# Side-chain requirements of a nanobody against an Ig-like domain

The target is an Ig-like domain-containing protein from Osteoglossocephalai, possibly a single domain of it: MTVEWLRPDLTQANRLVHLYEGHKDRNEAQIKSYRGRTGLFKEELQKGNTSLKLSAVQPSDEGDYKCLIQSDGDVWVI

The starting binder is a 113-residue nanobody (VHH): QVQLVESGGGLVQPGRSLRLSCAASGYTFISDSVAWYRQAPGKQRELVASIFIAGSMNYADSVKGRFTISRDNGKNTVYLQMNSLKPEDTAVYYCNVIVDDYWGQGTQVTVSS

This is the structural model for those sequences.
């Protein structure tokens, strides 16, 4: 199960807000301004809830967000 | 104006290979996740493969081990390498940028003896 949270409203090359892959948060490709401020609710993932947790909110965080999930040959957009 | 153009389809015999390309104009693939879908006559469109922004890849069980999705950001192109083609792979293949939801016109792949 891989979860990507994205900012589709950003026009820059990097729109990655949060990546969960291989049962881990992966920070190396994340937009720098989000580092240390994002997570998922790990207990909720097993229930299918991929909600993004965002702390220390900044004005630049305002925008459109999309969640992509891929698992077992399927992709979902939320 | 965004345009996705698929190419590389054709008529081939079972067991042969094809490489599909999806070239973008007015859009940069590096900023989105990309998928290949296919639709056979009378069937629902189905996911074939996807590649996420960070490079994670995902395949439908029916093509796993035979098809490979890849991205060349320097050429602004996404590929689908299709090996060991079967008659059941016959379909129109579409590329799709997942987040921004742009679609190409499709390229026909026909696998027949």
């Amino acid at each position: 199960m891989t979860v990507e949270w994205l900012r589709p409203d950003l026009t820059q090359a990097n729109r990655l807000v949060h990546l969960y892959e291989g049962h881990k948060d992966r920070n190396e490709a994340q937009i720098k301004s989000y580092r240390g401020r994002t997570g998922l609710f790990k207990e909720e993932l097993q229930k299918g809830n991929t909600s993004l947790k965002l702390s220390a909110v900044q004005p630049s965080d305002e925008g459109d967000y999309k969640c992509l999930i891929q698992s077992d040959g399927d992709v979902w957009v939320i | 104006q965004v345009q996705l153009v698929e190419s590389g389809g054709g008529l081939v015999q079972p067991g042969r290979s094809l490489r599909l390309s999806c070239a973008a104009s007015g859009y940069t693939f590096i900023s989105d996740s990309v998928a290949w879908y296919r639709q056979a006559p009378g069937k629902q469109r189905e996911l074939v493969a996807s590649i996420f922004i960070a490079g994670s890849m995902n395949y439908a069980d029916s093509v796993k081990g035979r098809f490979t999705i890849s991205r060349d950001n320097g050429k602004n192109t996404v590929y689908l390498q299709m090996n060991s083609l079967k008659p059941e792979d016959t379909a129109v293949y579409y590329c799709n940028v997942i987040v921004d939801d742009y679609w190409g016109q499709g390229t026909q792949v026909t696998v027949s003896s």

The target site lies mostly on strands, where nonpolar Leu6, Leu68, Val75 and Val77 accompany polar Thr2, Glu4, Lys66 and Gln70. Its loops contribute residues including Pro8, Arg15, Glu21 and Gly73.

All structures and binding changes described here are computed predictions, not measurements. Numbering is sequential along each chain and follows no antibody scheme. Each step mutates the parent sequence, meaning the best design so far.

## 1. p.Ser33Ala, p.Asn58Phe and p.Tyr59Phe

With these mutations, predicted binding is looser than for the parent sequence. They remove a hydroxyl from CDR1 and make CDR2 more hydrophobic. Neither design can be placed reliably on the target, so contacts cannot explain the difference.

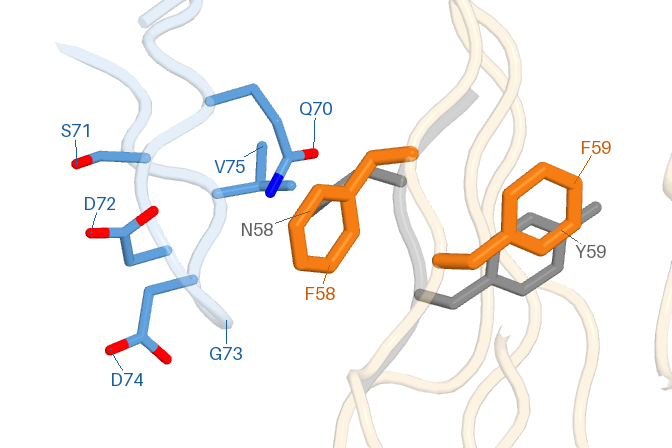
Binder mutations p.Asn58Phe and p.Tyr59Phe with target Gln70 to Val75, showing old side chains in gray, new ones in orange and target residues in blue. These views use one predicted model apiece and draw its polar contacts as dashes; the text follows the consensus of the predictions, so the two can differ.

## 2. p.Ser33Lys and p.Phe52Arg

This pair is expected to make the nanobody a looser binder. It adds positive charge to CDR1 and CDR2 and removes an aromatic ring. The binding geometry remains uncertain, as does the cause.

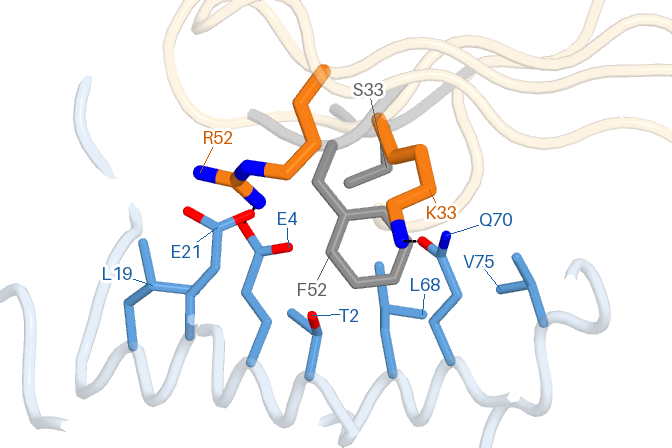
Binder mutations p.Ser33Lys and p.Phe52Arg with target Glu4, Glu21, Leu68 and Gln70.

## 3. p.Ser33Arg and p.Ile98Val

The computed effect of these mutations is unfavorable. CDR1 gains a long cationic side chain and CDR3 loses a little nonpolar bulk, again without yielding an interpretable complex.

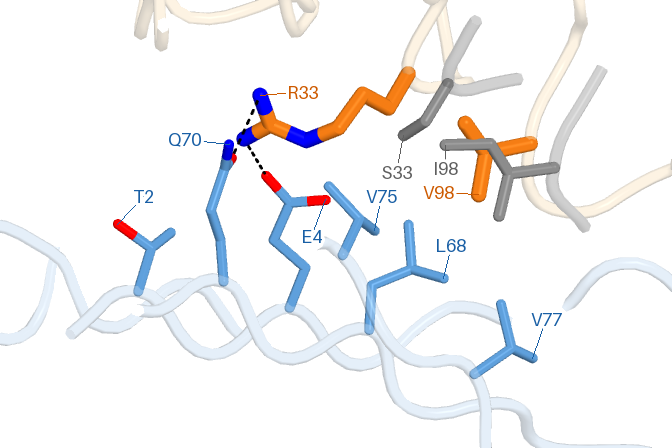
Binder mutations p.Ser33Arg and p.Ile98Val with target Glu4, Leu68, Val75 and Val77.

## 4. p.Ser56Asn and p.Val99Gly

Predicted engagement of the target wanes in this variant. An amide replaces a CDR2 hydroxyl and CDR3 loses a branched side chain, but there are no dependable contacts to compare. The starting design remains the parent sequence.

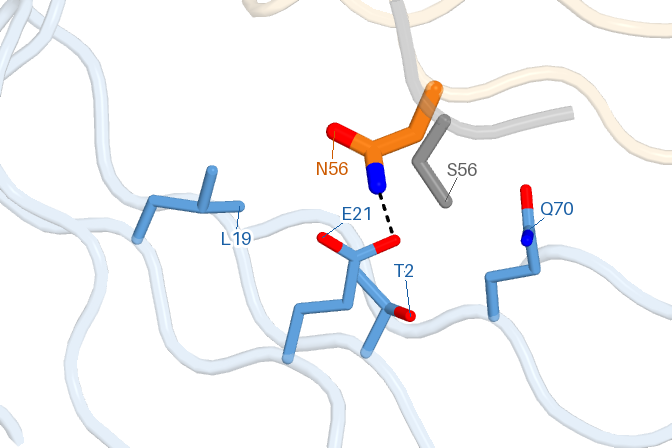
Binder mutation p.Ser56Asn with target Thr2, Leu19, Glu21 and Gln70.

## 5. p.Ile98Leu and p.Val99Leu

Benchmarked against the parent sequence, this variant ranks far higher for predicted binding, and a well-defined complex appears. In CDR3, Leu98 rests against target Leu68 and Val75. Its neighbor Leu99 meets target Leu6, Pro8 and Lys66, and forms a backbone hydrogen bond to Lys66.

Leucine branches farther from the backbone than isoleucine or valine, which may suit the shape of this largely nonpolar surface. Neither mutation is tested alone, and both are carried forward.

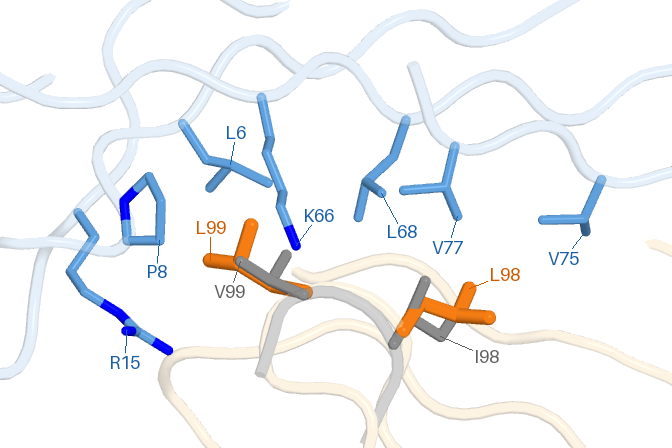
Binder mutations p.Ile98Leu and p.Val99Leu with target Leu6, Pro8, Lys66, Leu68 and Val75.

## 6. p.Phe52His

With this mutation, modelled binding is far looser. In the parent sequence, Phe52 of CDR2 lies across target Thr2, Glu4, Leu68, Ile69 and Gln70, whereas the variant has no reliable placement. The smaller, more polar imidazole probably cannot reproduce that broad packing.

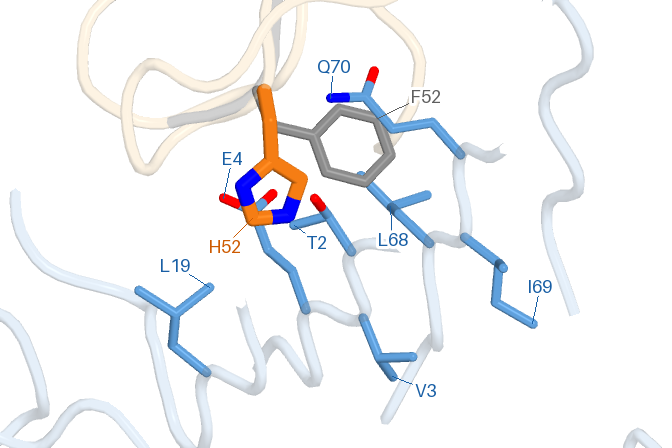
Binder mutation p.Phe52His, overlaid on the parent's pose, with target Thr2, Glu4, Leu68, Ile69 and Gln70.

## 7. p.Met57Lys

This mutation is predicted to make the binder neither appreciably tighter nor looser. Methionine and lysine at this CDR2 position both merely graze target Gln70, which may explain why the charge is tolerated. The parent sequence keeps Met57.

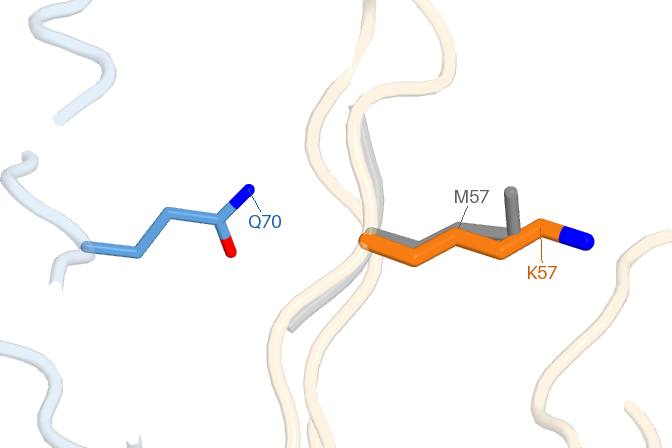
Binder mutation p.Met57Lys with target Gln70.

## 8. p.Ser50Lys

The computed effect of this mutation is strongly unfavorable. Ser50 of CDR2 hydrogen-bonds to target Gln70, and with lysine the complex is no longer well defined. A long, charged side chain plausibly fits poorly where a short hydroxyl already reaches its partner.

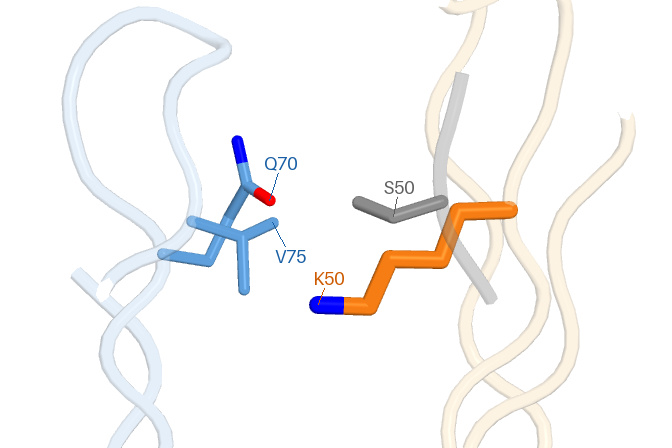
Binder mutation p.Ser50Lys with target Gln70 and Val75.

## 9. p.Ser56Asp and p.Asp100Glu

Predicted engagement falls sharply with this pair, leaving no trustworthy binding geometry. In the parent sequence, Ser56 of CDR2 hydrogen-bonds to target Thr2 and Gln70, while Asp100 of CDR3 forms a salt bridge with target Arg15. Aspartate at 56 cannot donate a side-chain hydrogen bond and may be repelled by target Glu21, although the longer acid at 100 could also be responsible.

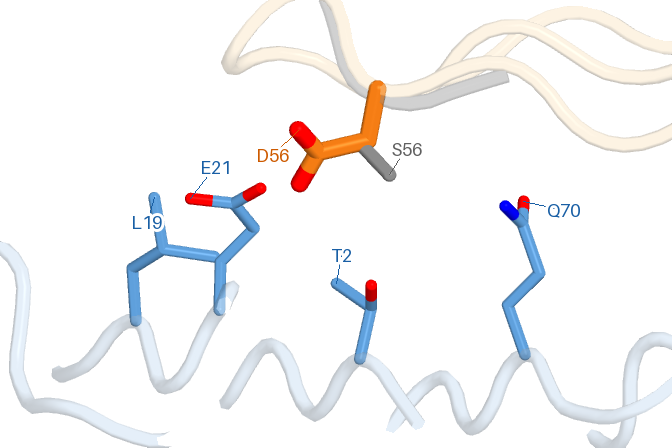
Binder mutation p.Ser56Asp with target Thr2, Leu19, Glu21 and Gln70.

## 10. p.Asp100Phe

Compared with the parent sequence, this variant ranks higher for predicted binding. The salt bridge to target Arg15 gives way to packing against both Pro8 and Arg15. Aromatic rings associate well with proline and arginine, which may outweigh the loss of the ion pair.

Elsewhere, binder Ser31 exchanges its packing against target Ala13 and its backbone bond to Arg15 for a hydrogen bond to the Ala13 backbone. Binder Ser56 gains contact with target Glu21, and binder Ile53 loses contact with target Leu6. Phe100 joins the parent sequence.

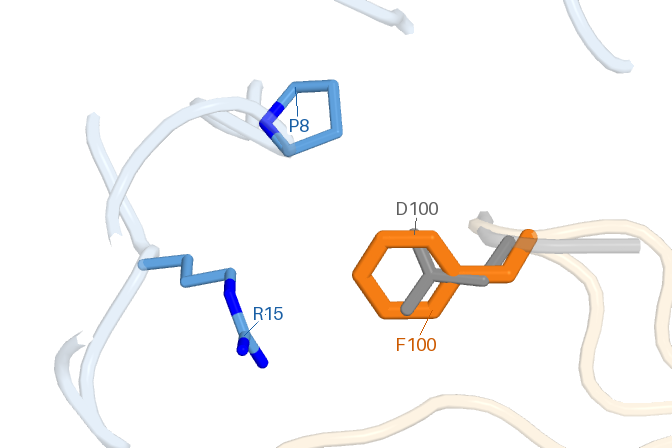
Binder mutation p.Asp100Phe with target Pro8 and Arg15.

## 11. p.Phe100Leu

With this mutation, expected binding is much looser. Leucine only brushes target Pro8 and gives up the packing against Arg15. That arginine gains a hydrogen bond from binder Tyr27 and a salt bridge from binder Asp32, but these do not compensate. Position 100 appears to benefit from a broad, flat ring more than from hydrophobicity alone.

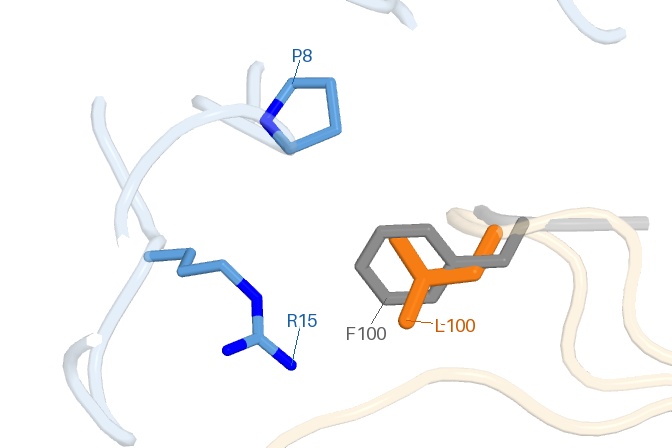
Binder mutation p.Phe100Leu with target Pro8 and Arg15.

## 12. p.Phe29Ile, p.Asp32Glu and p.Tyr59His

Together, these mutations are predicted to make a tighter binder. In CDR1, Asp32 has no lasting target contact, whereas Glu32 forms a salt bridge with target Arg15, perhaps through the reach of its extra methylene. Binder position 29 lacks a steady partner both before and after, position 59 still only skims target Gly73, and binder Ser31 loses its hydrogen bond to target Ala13.

The salt bridge is a plausible explanation, but its contribution is not isolated. All three mutations are carried forward.

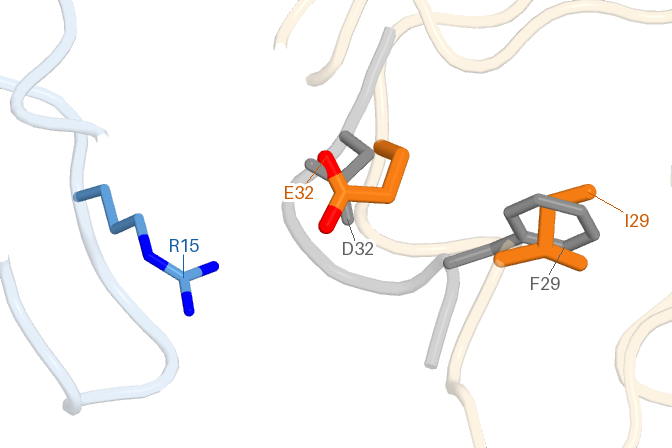
Binder mutations p.Asp32Glu and p.Phe29Ile with target Arg15.

## 13. p.Leu98Tyr

The modelled effect of this mutation is highly unfavorable. In the parent sequence, Leu98 sits against target Leu68, Val75 and Val77, while the variant lacks a credible bound arrangement. Tyrosine may be too bulky for this aliphatic patch, or its hydroxyl may find no partner there.

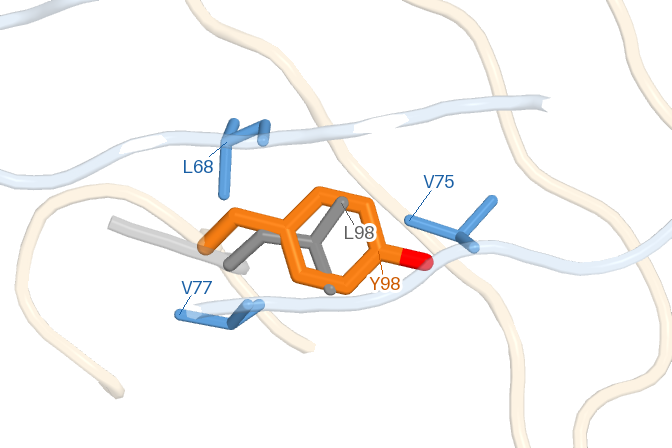
Binder mutation p.Leu98Tyr with target Leu68, Val75 and Val77.

## 14. p.Ser50Gly, p.Phe52His and p.Asn58Gly

Predicted engagement weakens greatly with these CDR2 mutations, and the binder's placement becomes uncertain. The glycines remove the Ser50 hydroxyl that bonds to target Gln70 and the Asn58 side chain, which contacts target Gln70 and Gly73 and hydrogen-bonds to the backbone of Gly73 and Asp74. Because p.Phe52His alone is very damaging in step 6, the cost of the glycines remains unknown.

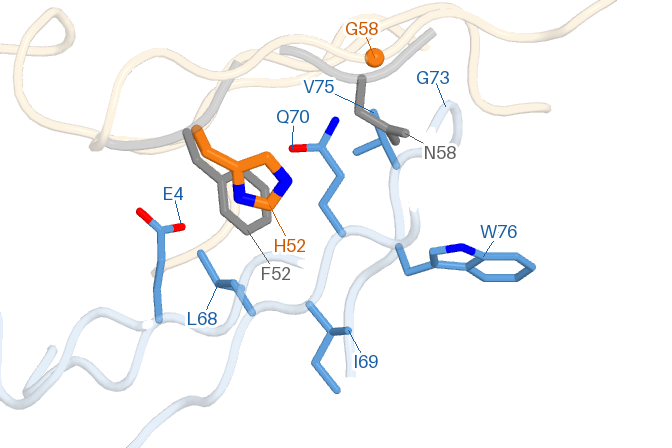
Binder mutations p.Phe52His and p.Asn58Gly with target Glu4, Leu68, Gln70 and Gly73.

## 15. p.Ala54Tyr

Set against the parent sequence, this variant ranks lower for computed binding. Ala54 of CDR2 makes only glancing contact with target Glu4 and Leu19, whereas tyrosine lies against target Leu16, Leu19 and Ala29. The added packing does not explain the decline.

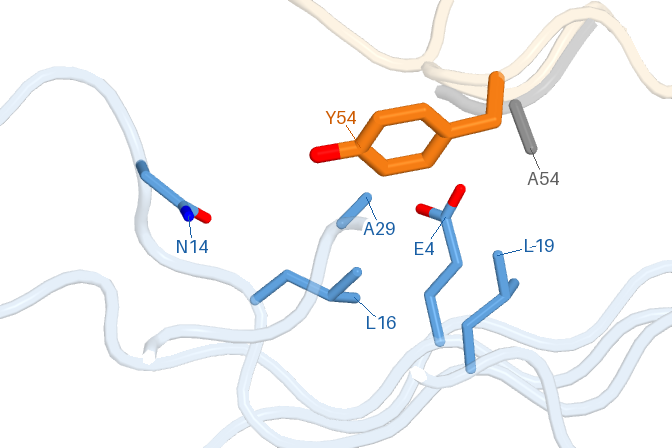
Binder mutation p.Ala54Tyr with target Glu4, Leu16, Leu19 and Ala29.

## 16. p.Ile53Val and p.Leu98Gly

With this pair, predicted binding is far looser and no dependable complex emerges. In the parent sequence, Ile53 of CDR2 holds target Glu4 through packing and a backbone hydrogen bond, both of which valine could in principle retain. Glycine at 98 removes the side chain covering target Leu68, Val75 and Val77. That seems the likelier cause, although the mutations are not tested separately.

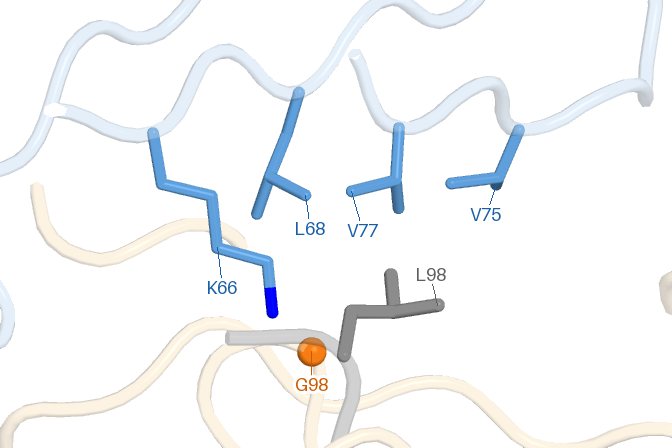
Binder mutation p.Leu98Gly with target Lys66, Leu68, Val75 and Val77.

## The final design and the target's preferences

The best design overall comes from step 12: QVQLVESGGGLVQPGRSLRLSCAASGYTIISESVAWYRQAPGKQRELVASIFIAGSMNHADSVKGRFTISRDNGKNTVYLQMNSLKPEDTAVYYCNVLLFDYWGQGTQVTVSS

It carries p.Phe29Ile, p.Asp32Glu, p.Tyr59His, p.Ile98Leu, p.Val99Leu and p.Asp100Phe, and is predicted to bind far better than the starting nanobody.

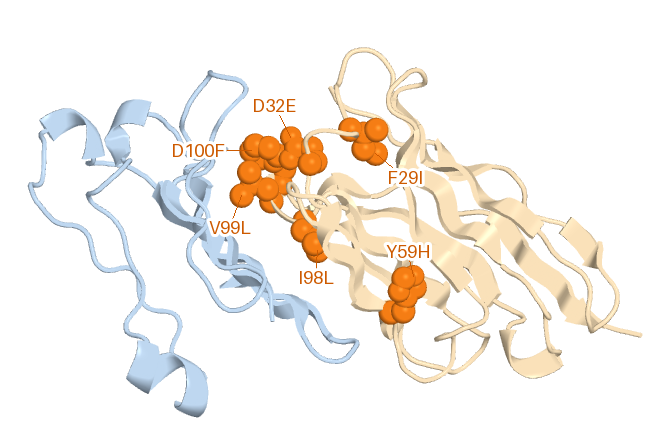
The final complex, with the target in pale blue, the binder in pale orange and side chains that differ from the start as orange spheres.

The predictions favor a nonpolar CDR3 of particular shape: leucine at 98 against target Leu68, Val75 and Val77, leucine at 99 against Leu6, Pro8 and Lys66, and phenylalanine at 100 against Pro8 and Arg15.

In CDR2, they favor phenylalanine at 52 across the target strands, with small polar Ser50, Ser56 and Asn58 forming hydrogen bonds around target Gln70, Glu21 and Gly73. Binder Ile53 and Ser33 engage target Glu4, binder Glu32 pairs with target Arg15, and framework Leu47 contacts target Asp74 and Val75, though none of these four is tested alone.

The predictions argue against histidine at binder position 52, lysine at 50, tyrosine at 54 or 98, and leucine or aspartate at 100. Aspartate at 56 and glycine at 98 also look best avoided, although that evidence comes only from combined mutations.